Fitting a minibinder to a PIN family toxin

How can a small helical protein hold a surface that is partly oily and partly polar? The site on this target, a putative toxin-antitoxin system toxin component of the PIN family, mixes leucine, valine and phenylalanine with amide and charged side chains, across helices and loops. A binder has to cover the nonpolar groups without stranding polar ones away from water. All structures and binding outcomes here come from a model's predictions, and none has been measured in an experiment.

The target sequence, possibly one domain of the protein: MKIVLDTNVLVSAFISKQGQPAAVLDLAVTFPEIELILSQPILDEFKGVISRREVRERFGYSTKRIDQFVTTIRDASTTVEVKSDFKVIKEDPKDNFIVNTAVDGEAEFLISGDRHLRRLKRFKKVRIVSPRTMLGIIGDRFQELVISKDLE

The starting binder, 65 residues with three helices: MSREKEFSERMIKFFKPLAREIMEKHGMSKEELEEMFEEQFERLEDGDATERYVYEIFLVALDRL

Co-folded model of the target and the binder:
Amino acid sequence: MKIVLDTNVLVSAFISKQGQPAAVLDLAVTFPEIELILSQPILDEFKGVISRREVRERFGYSTKRIDQFVTTIRDASTTVEVKSDFKVIKEDPKDNFIVNTAVDGEAEFLISGDRHLRRLKRFKKVRIVSPRTMLGIIGDRFQELVISKDLE
Amino acid sequence: MSREKEFSERMIKFFKPLAREIMEKHGMSKEELEEMFEEQFERLEDGDATERYVYEIFLVALDRL
């Protein structure tokens, strides 16, 4: 299963270790059948947000933690070049690289909390779901894996 | 039943309710489900390491219910 996390889901996963975004990322890092798709634009936006002094001071993390997290997600991901130029998000056109990453990476899911993206529900072959919904889908697949042996 | 593999607390927290759902759906006790998973794990052929890993973390999660 190929997934893309939007920038805000990545930021939430970094900041809140006990949240649903962090659980999605931990599953993707841990299980090879969950392939995390990344692109340089997503990584650059993530780094830009979490490197801001006001954000670092509010949530109390070091630049060393930023570098460690970036290394972890890069090592656990497949990086794709964004070649598509679909203009799906009209309200915030600078975020179209997220959808285009998902298309060019052939992702099955785009995990987003953005209501504009989630209202689409799907773009081409990409399903747009919340972190909560993604955890449910992953959970169902793991249950099916162990139950496929027939409970008789 | 002791599992020495280290799983993160987030991973265990994710699998605990999944194990409960299986127990409820099939009317099984924790001990019955543990025994079933152990038997299925022992019958796994050499192959996809992911399936072994999923059984191992389910067993850790069951132990911590």
């Amino acid at each position: 299963m190929k997934i893309v996390l939007d920038t805000n889901v990545l930021v939430s996963a970094f900041i809140s270790k006990q949240g649903q975004p962090a659980a999605v990322l931990d599953l993707a890092v841990t299980f090879p059948e969950i392939e995390l798709i990344l692109s340089q634009p997503i990584l650059d936006e993530f780094k830009g947000v979490i490197s801001r002094r006001e954000v670092r001071e509010r949530f109390g993390y070091s630049t060393k933690r930023i570098d460690q997290f970036v290394t972890t997600i890069r090592d656990a991901s497949t990086t794709v070049e964004v070649k598509s130029d679909f203009k799906v998000i009209k309200e915030d056109p600078k975020d179209n690289f997220i959808v285009n990453t998902a298309v060019d990476g052939e992702a099955e899911f785009l995990i987003s909390g953005d209501r504009h993206l989630r209202r689409l529900k799907r773009f081409k072959k990409v399903r747009i779901v919340s972190p909560r919904t993604m955890l449910g889908i992953i959970g169902d697949r793991f249950q099916e894996l162990v139950i496929s042996k027939d409970l008789e | 039943m002791s599992r020495e593999k280290e799983f993160s607390e987030r991973m265990i927290k994710f699998f605990k309710p999944l194990a409960r759902e299986i127990m409820e759906k099939h009317g099984m006790s924790k001990e019955e489900l543990e025994e079933m998973f152990e038997e299925q794990f022992e019958r796994l052929e050499d192959g996809d390491a992911t399936e072994r890993y999923v059984y191992e973390i389910f067993l850790v999660a069951l132990d911590r219910l």

Each trial makes one or more swaps in the binder and is compared with the baseline, the best design so far. A swap carries forward only when the baseline is said to change.

Problem 1. Phe58, in the binder's third helix, rests against the target's Phe142 and Val146. What does F58W do?

Solution. Predicted affinity is far lower, and the model cannot place the binder with confidence. Tryptophan's larger double ring may not fit the space that phenylalanine fills.

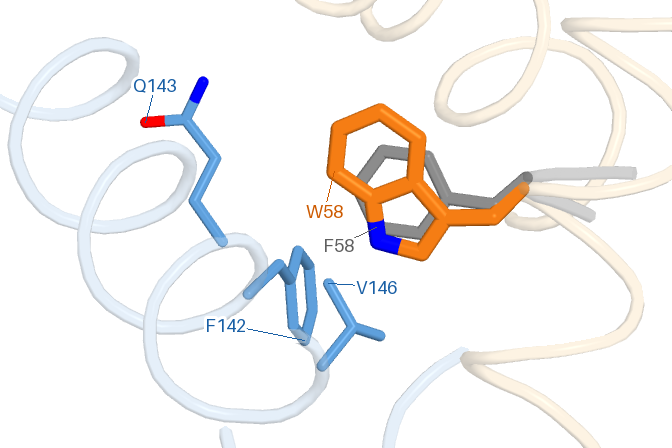
F58W overlaid on the baseline pose near Phe142, Gln143 and Val146, with the old side chain gray, the new one orange and target residues blue. Throughout, dashed lines are the polar contacts of just the one model drawn; the text goes by what most predictions agree on, which may be fewer bonds.

Problem 2. Glu21, in the binder's first helix, hydrogen-bonds to the target's Gln143. How does E21V fare?

Solution. It is predicted to impair binding severely, and no reliable pose emerges. Valine's side chain cannot form that bond, and its branching suits a helix poorly; either could contribute.

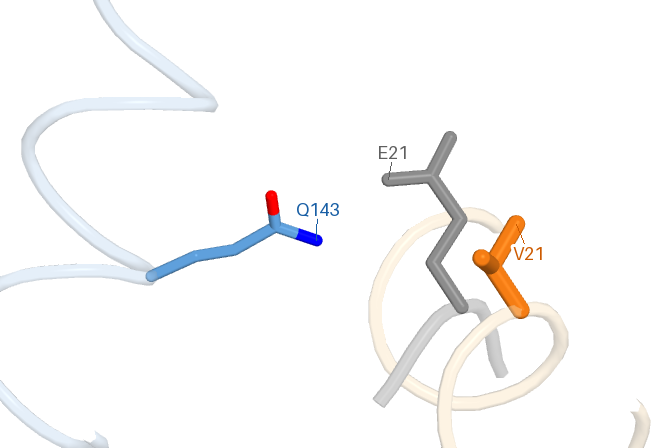
E21V overlaid on the baseline pose beside the target's Gln143.

Problem 3. Gln40, in the binder's second helix, only grazes the target's Val146 and Lys149. What follows from Q40D?

Solution. The binder is much less likely to bind, by the model, and its position becomes uncertain. Such faint contacts do not explain the loss, though aspartate may weaken the helix or bring charge too near a nonpolar surface.

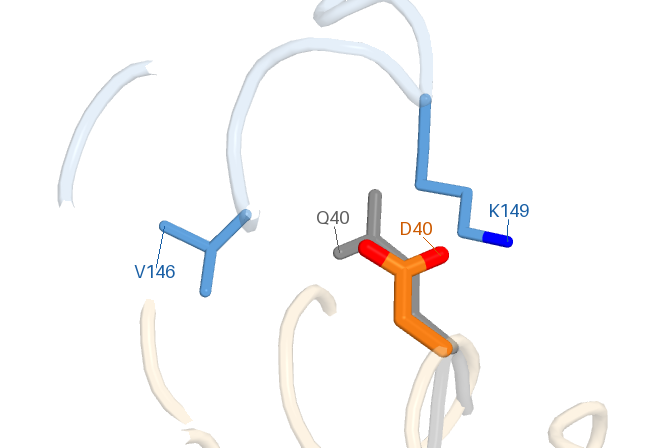
Q40D overlaid on the baseline pose near the target's Val146 and Lys149.

Problem 4. Met36, also in the second helix, lies against the target's Leu151. What is the effect of M36Y?

Solution. The modelled interface improves, and M36Y enters the baseline. Tyr36 keeps the Leu151 contact and hydrogen-bonds to the target's backbone at Ser148. The binder's Tyr55 also gains a bond to the backbone of Val146. A ring tipped with a hydroxyl probably suits this loop, where nonpolar side chains lie beside available backbone groups.

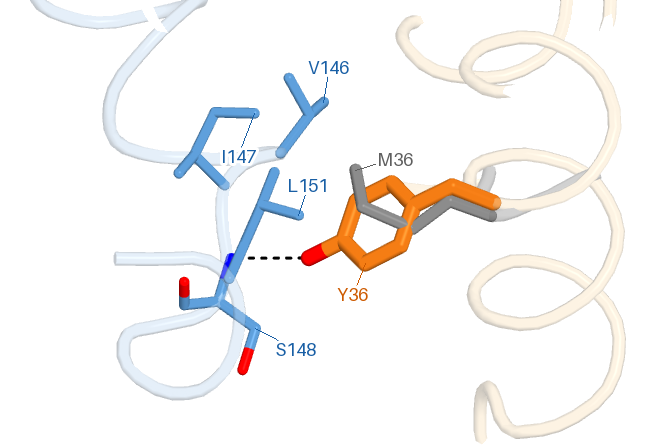
M36Y with the target's Val146, Ile147, Ser148 and Leu151.

Problem 5. Tyr55, in the binder's third helix, both leans on the target's Val146 and bonds to its backbone. What happens with Y55E?

Solution. Predicted affinity is lower. Glu55 still touches Val146, but the backbone bond passes to the binder's Tyr36, and the binder's Leu18 loses its hold on the target's Gln143. A carboxylate is plausibly a poor cover for an oily valine.

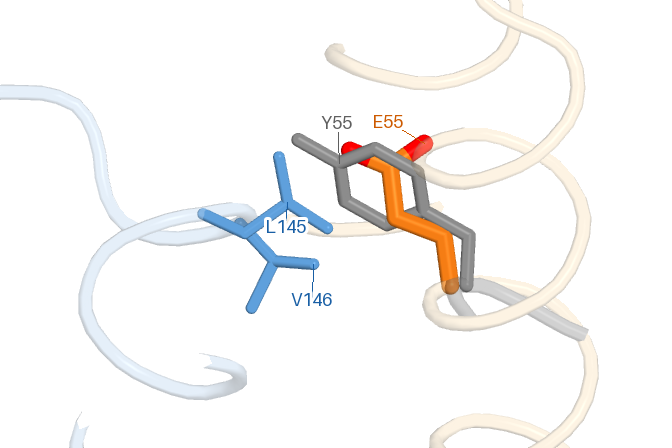
Y55E beside the target's Leu145 and Val146.

Problem 6. Starting again from Tyr55, with its packing and backbone bond at the target's Val146, what does Y55V do?

Solution. Predicted binding is about unchanged, so the baseline keeps tyrosine. Val55 packs against Val146, while Tyr36 and Leu18 shift their contacts much as they do with glutamate. Those shared shifts cannot explain the different outcomes, which suggests that nonpolar character matters more at position 55 than the hydrogen bond.

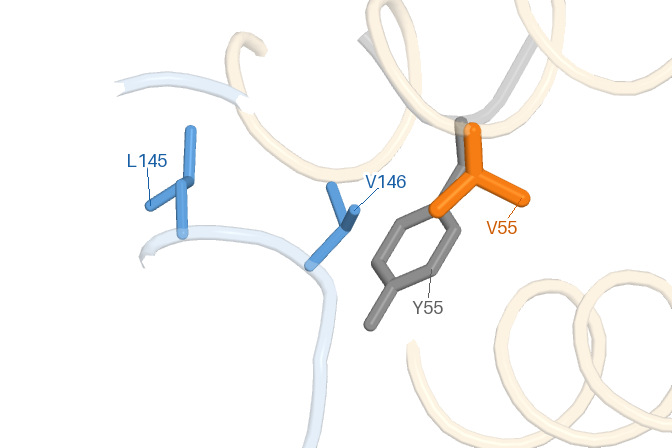
Y55V beside the target's Leu145 and Val146.

Problem 7. Lys13, in the binder's first helix, just brushes the target's Gln18. How does K13R compare?

Solution. The model sees little difference in binding, and lysine stays. Arg13 does hydrogen-bond to Gln18, but a bond at the rim may merely replace one made with water.

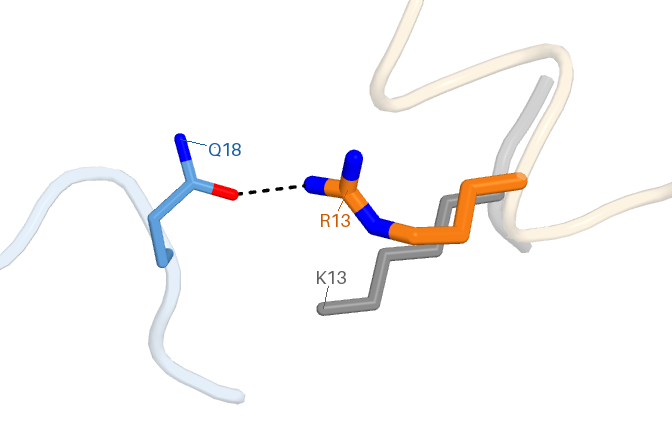
K13R next to the target's Gln18.

Problem 8. The binder's Glu21 is a hydrogen-bond partner of the target's Gln143. What comes of reversing its charge with E21R?

Solution. The swap is predicted to impair binding. Arg21 keeps a bond to Gln143 and adds a salt bridge to the target's Asp140, while the binder's Leu18 loses its backbone bond to Gln143. That bond also vanishes harmlessly with Y55V, so the contacts give no clear cause. An added salt bridge does not guarantee a gain.

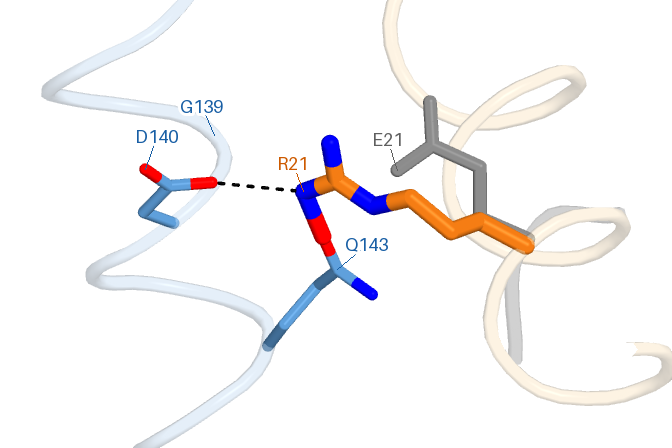
E21R with the target's Gly139, Asp140 and Gln143.

Problem 9. Ile22, in the binder's first helix, sits against the target's Gln143 and Ile147. What does I22F bring?

Solution. The modelled interface deteriorates sharply. Phe22 reaches the target's Val146, Ile147 and Leu151 but leaves Gln143. Although the new partners are all nonpolar, the ring is probably the wrong size or shape for a snug fit.

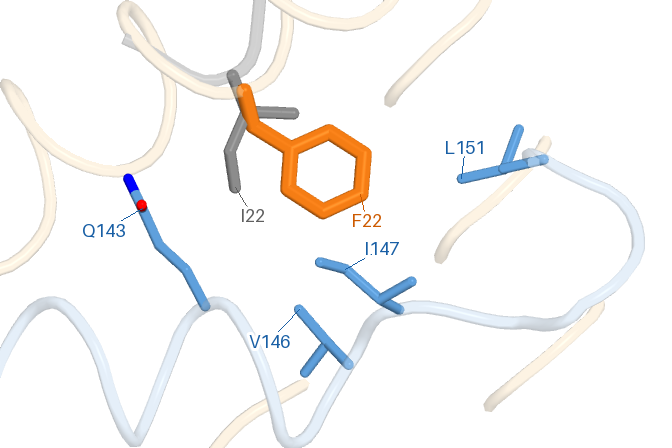
I22F among the target's Gln143, Val146, Ile147 and Leu151.

Problem 10. Lys5, in the binder's opening loop, has no lasting target contact, while Tyr53, in the third helix, lies on the target's Thr30 and Phe31. How does K5R + Y53V fare?

Solution. Predicted affinity stays about level, and neither swap is kept. Arg5 finds no steady partner, and Val53 touches only Phe31. The binder's Phe15 also comes into contact with Phe31, perhaps offsetting the missing ring.

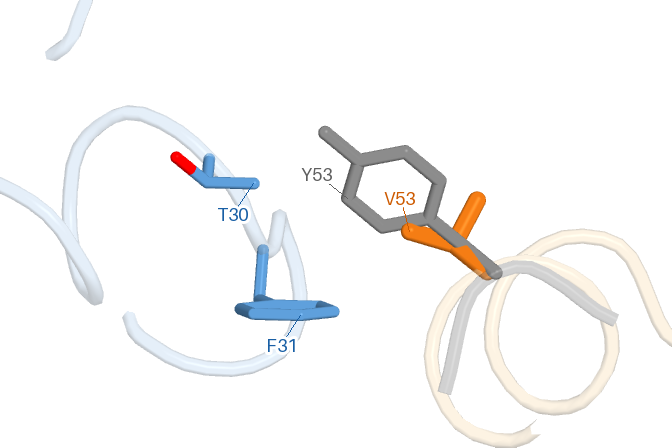
Y53V with the target's Thr30 and Phe31.

Problem 11. His26, in the binder's first helix, touches the target's Leu151 and Glu152. Glu51, in the third, rests on the target's Leu145. What results from H26Y + E51K?

Solution. The pair is predicted to improve binding, and both swaps join M36Y in the baseline. Tyr26 covers the target's Ile147 and Leu151, and Lys51 keeps the Leu145 contact. Tyrosine may offer a better nonpolar surface, and lysine may suit the nearby acidic Glu33 of the target, but neither swap is tested alone to settle the credit.

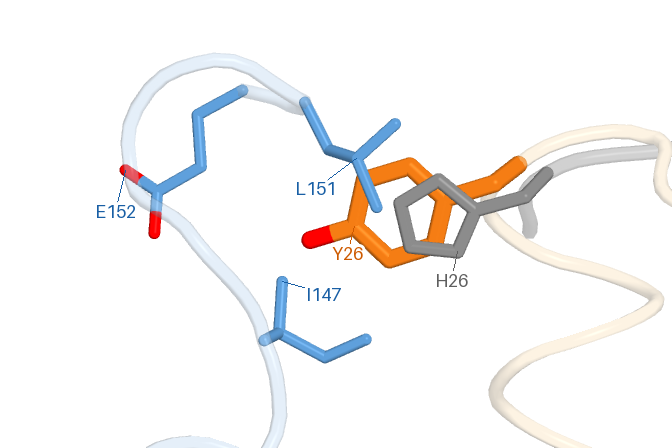
H26Y with the target's Ile147, Leu151 and Glu152.

Problem 12. The binder's Lys5 still has no steady partner on the target. What does K5R do by itself?

Solution. Binding is essentially the same, by the model, and the baseline stands. Arg5 also stays clear of the target, so trading one positive side chain for another presumably alters little.

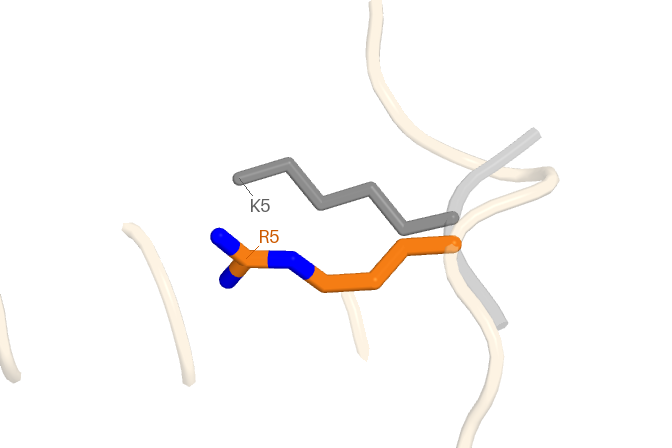
K5R, with no target residue near enough to draw.

Problem 13. The binder's Tyr55 continues to pack against the target's Val146 and bond to its backbone. What is the effect of Y55N?

Solution. The design is less likely to bind, by the model. Asn55 hardly reaches Val146, and the binder's Phe58 loses contact with the target's Phe142. With valine tolerated and both glutamate and asparagine penalized, this position appears to need a nonpolar surface.

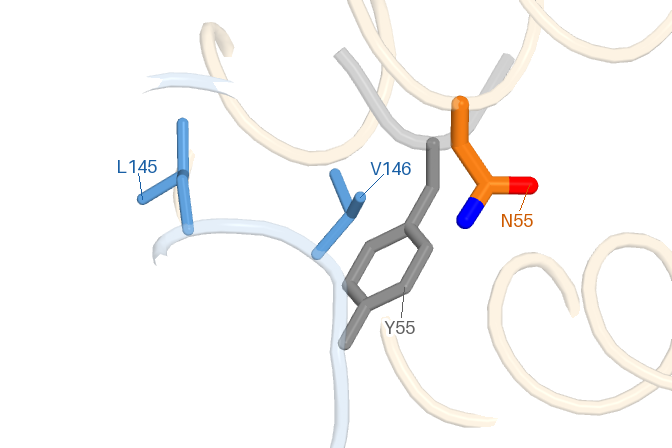
Y55N beside the target's Leu145 and Val146.

Problem 14. The binder's Ile22 nestles against the target's Gln143 and Ile147. What happens with I22N?

Solution. Predicted affinity is much lower. Asn22 hydrogen-bonds to Gln143 but gives up the packing, and the binder's Glu21 loses its own bond to Gln143. The binder's Val54 and Phe58 also lose contacts. Taken with I22F, this suggests that position 22 needs both isoleucine's nonpolar character and roughly its shape.

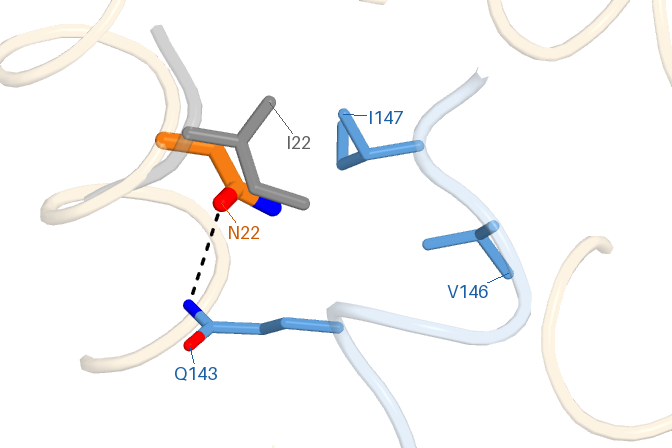
I22N with the target's Gln143, Val146 and Ile147.

Problem 15. Thr50, in the binder's third helix, touches and hydrogen-bonds to the target's Glu33. How does T50S compare?

Solution. Predicted affinity is higher, and T50S is added to the baseline. Ser50 keeps the bond to Glu33 and meets the target's Pro32, and the backbone of the binder's Lys51 now bonds to Glu33 too. The binder's Phe7 and Phe15 gain contacts with the target's Phe31 and Leu27 respectively, although its Phe14 and Tyr53 lose some packing. Dropping a methyl group may let the helix settle closer to this target loop.

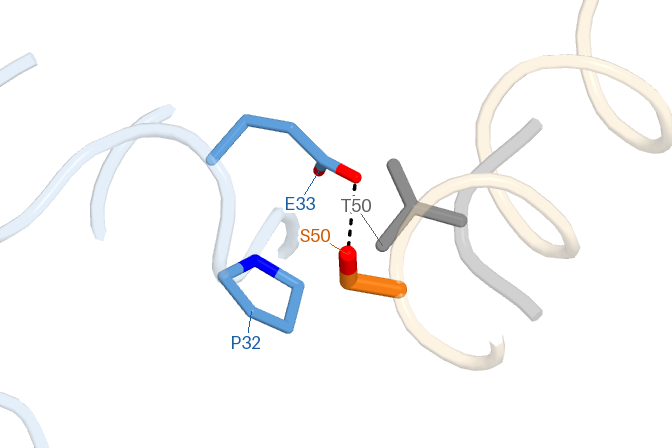
T50S with the target's Pro32 and Glu33.

Problem 16. In this baseline, too, the binder's Lys5 makes no regular contact with the target. What does K5R do here?

Solution. Predicted binding holds steady, and lysine is retained. Arg5 again forms no lasting contact, consistent with a position outside the interface.

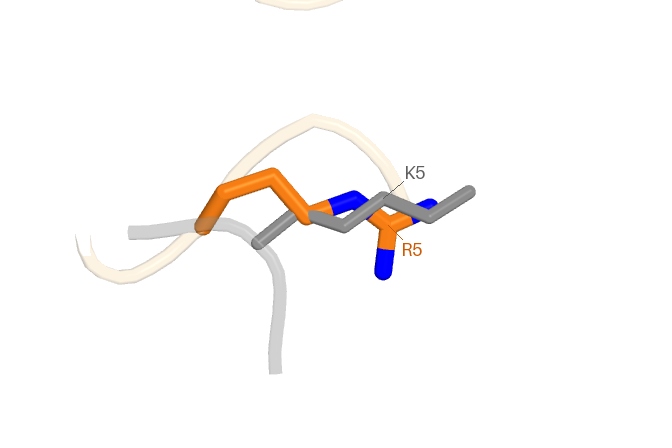
K5R, shown without target residues because none lies close enough.

Problem 17. Pro17, in the binder's first helix, has no stable target contact, and its Tyr53 now lies on the target's Phe31 and Pro32. What follows from P17M + Y53V?

Solution. The modelled interface deteriorates. Met17 stays off the target, Val53 touches only Phe31, and the recently gained contacts of the binder's Phe7 and Phe15 disappear. Y53V is tolerated alongside K5R in an earlier baseline, so either removing proline reshapes the first helix or Tyr53 now matters more. This trial cannot separate the two.

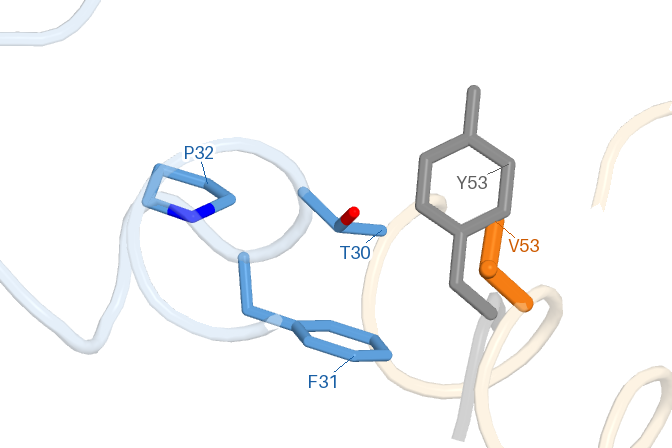
Y53V with the target's Thr30, Phe31 and Pro32.

Problem 18. The binder's Lys51 rests on the target's Leu145 and bonds through its backbone to Glu33. Val54, on the same helix, sits among the target's Phe31, Phe142, Leu145 and Val146. What does K51E + V54Y do?

Solution. The pair is predicted to impair binding heavily. Glu51 has no steady contact. Tyr54 hydrogen-bonds to Glu33 but leaves Val146, and the binder's Tyr55 loses its backbone bond there. Earlier baselines accommodate Glu51, so crowding by Tyr54 is a reasonable suspicion, though the two swaps are not tested apart.

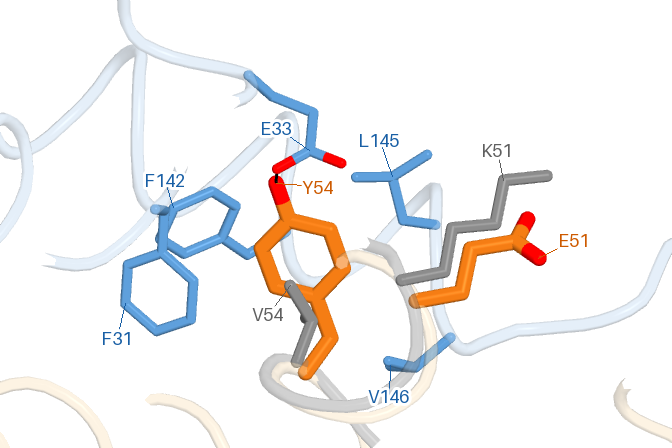
K51E + V54Y with the target's Phe31, Glu33, Phe142, Leu145 and Val146.

The best design overall is the one from trial 15, carrying H26Y + M36Y + T50S + E51K. Its predicted binding is far better than that of the starting binder, and the model is confident of its interface.

Its sequence: MSREKEFSERMIKFFKPLAREIMEKYGMSKEELEEYFEEQFERLEDGDASKRYVYEIFLVALDRL

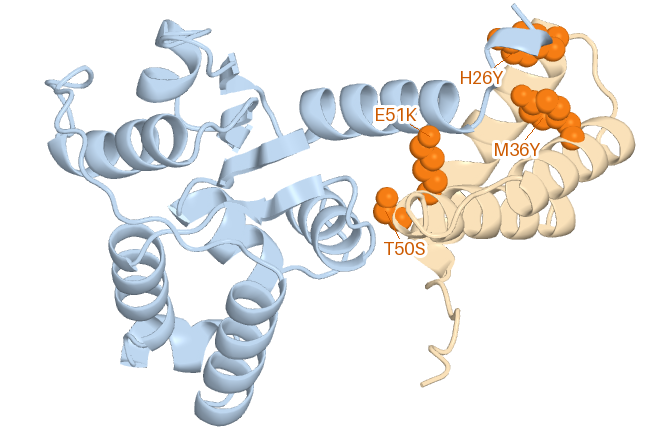
The whole final complex, with the target pale blue, the binder pale orange and side chains that differ from the start as orange spheres.

What does this target want from a binder? The predictions favor a closely fitted nonpolar core. The binder's Phe7, Met11, Phe14, Phe15 and Leu18 cover the target's surface around Leu27, Phe31, Leu135, Gly139 and Phe142, and its Arg10 forms a salt bridge with Asp26, although none of these positions is varied here. Ile22, Val54 and Phe58 continue the core over the target's helix from Phe142 to Val146 and appear to have little room for larger side chains. Position 55 needs a nonpolar surface against the target's Val146, from tyrosine or valine.

Around that core, the predictions favor Tyr36 against the target's Leu151 and Ser148 backbone, a small hydroxyl side chain at position 50 beside the target's Glu33, and Tyr26 with Lys51 as a pair. Glu21, which bonds to the target's Gln143, and Gln40 are best left as they are, while lysine and arginine serve about equally at positions 5 and 13.

The model disfavors bulkier rings at 22 and 58 and probably at 54, asparagine at 22 or 55, glutamate at 55, aspartate at 40, and valine or arginine at 21. A new hydrogen bond or salt bridge is not enough by itself to raise predicted affinity, and the gains come where nonpolar packing is largely preserved.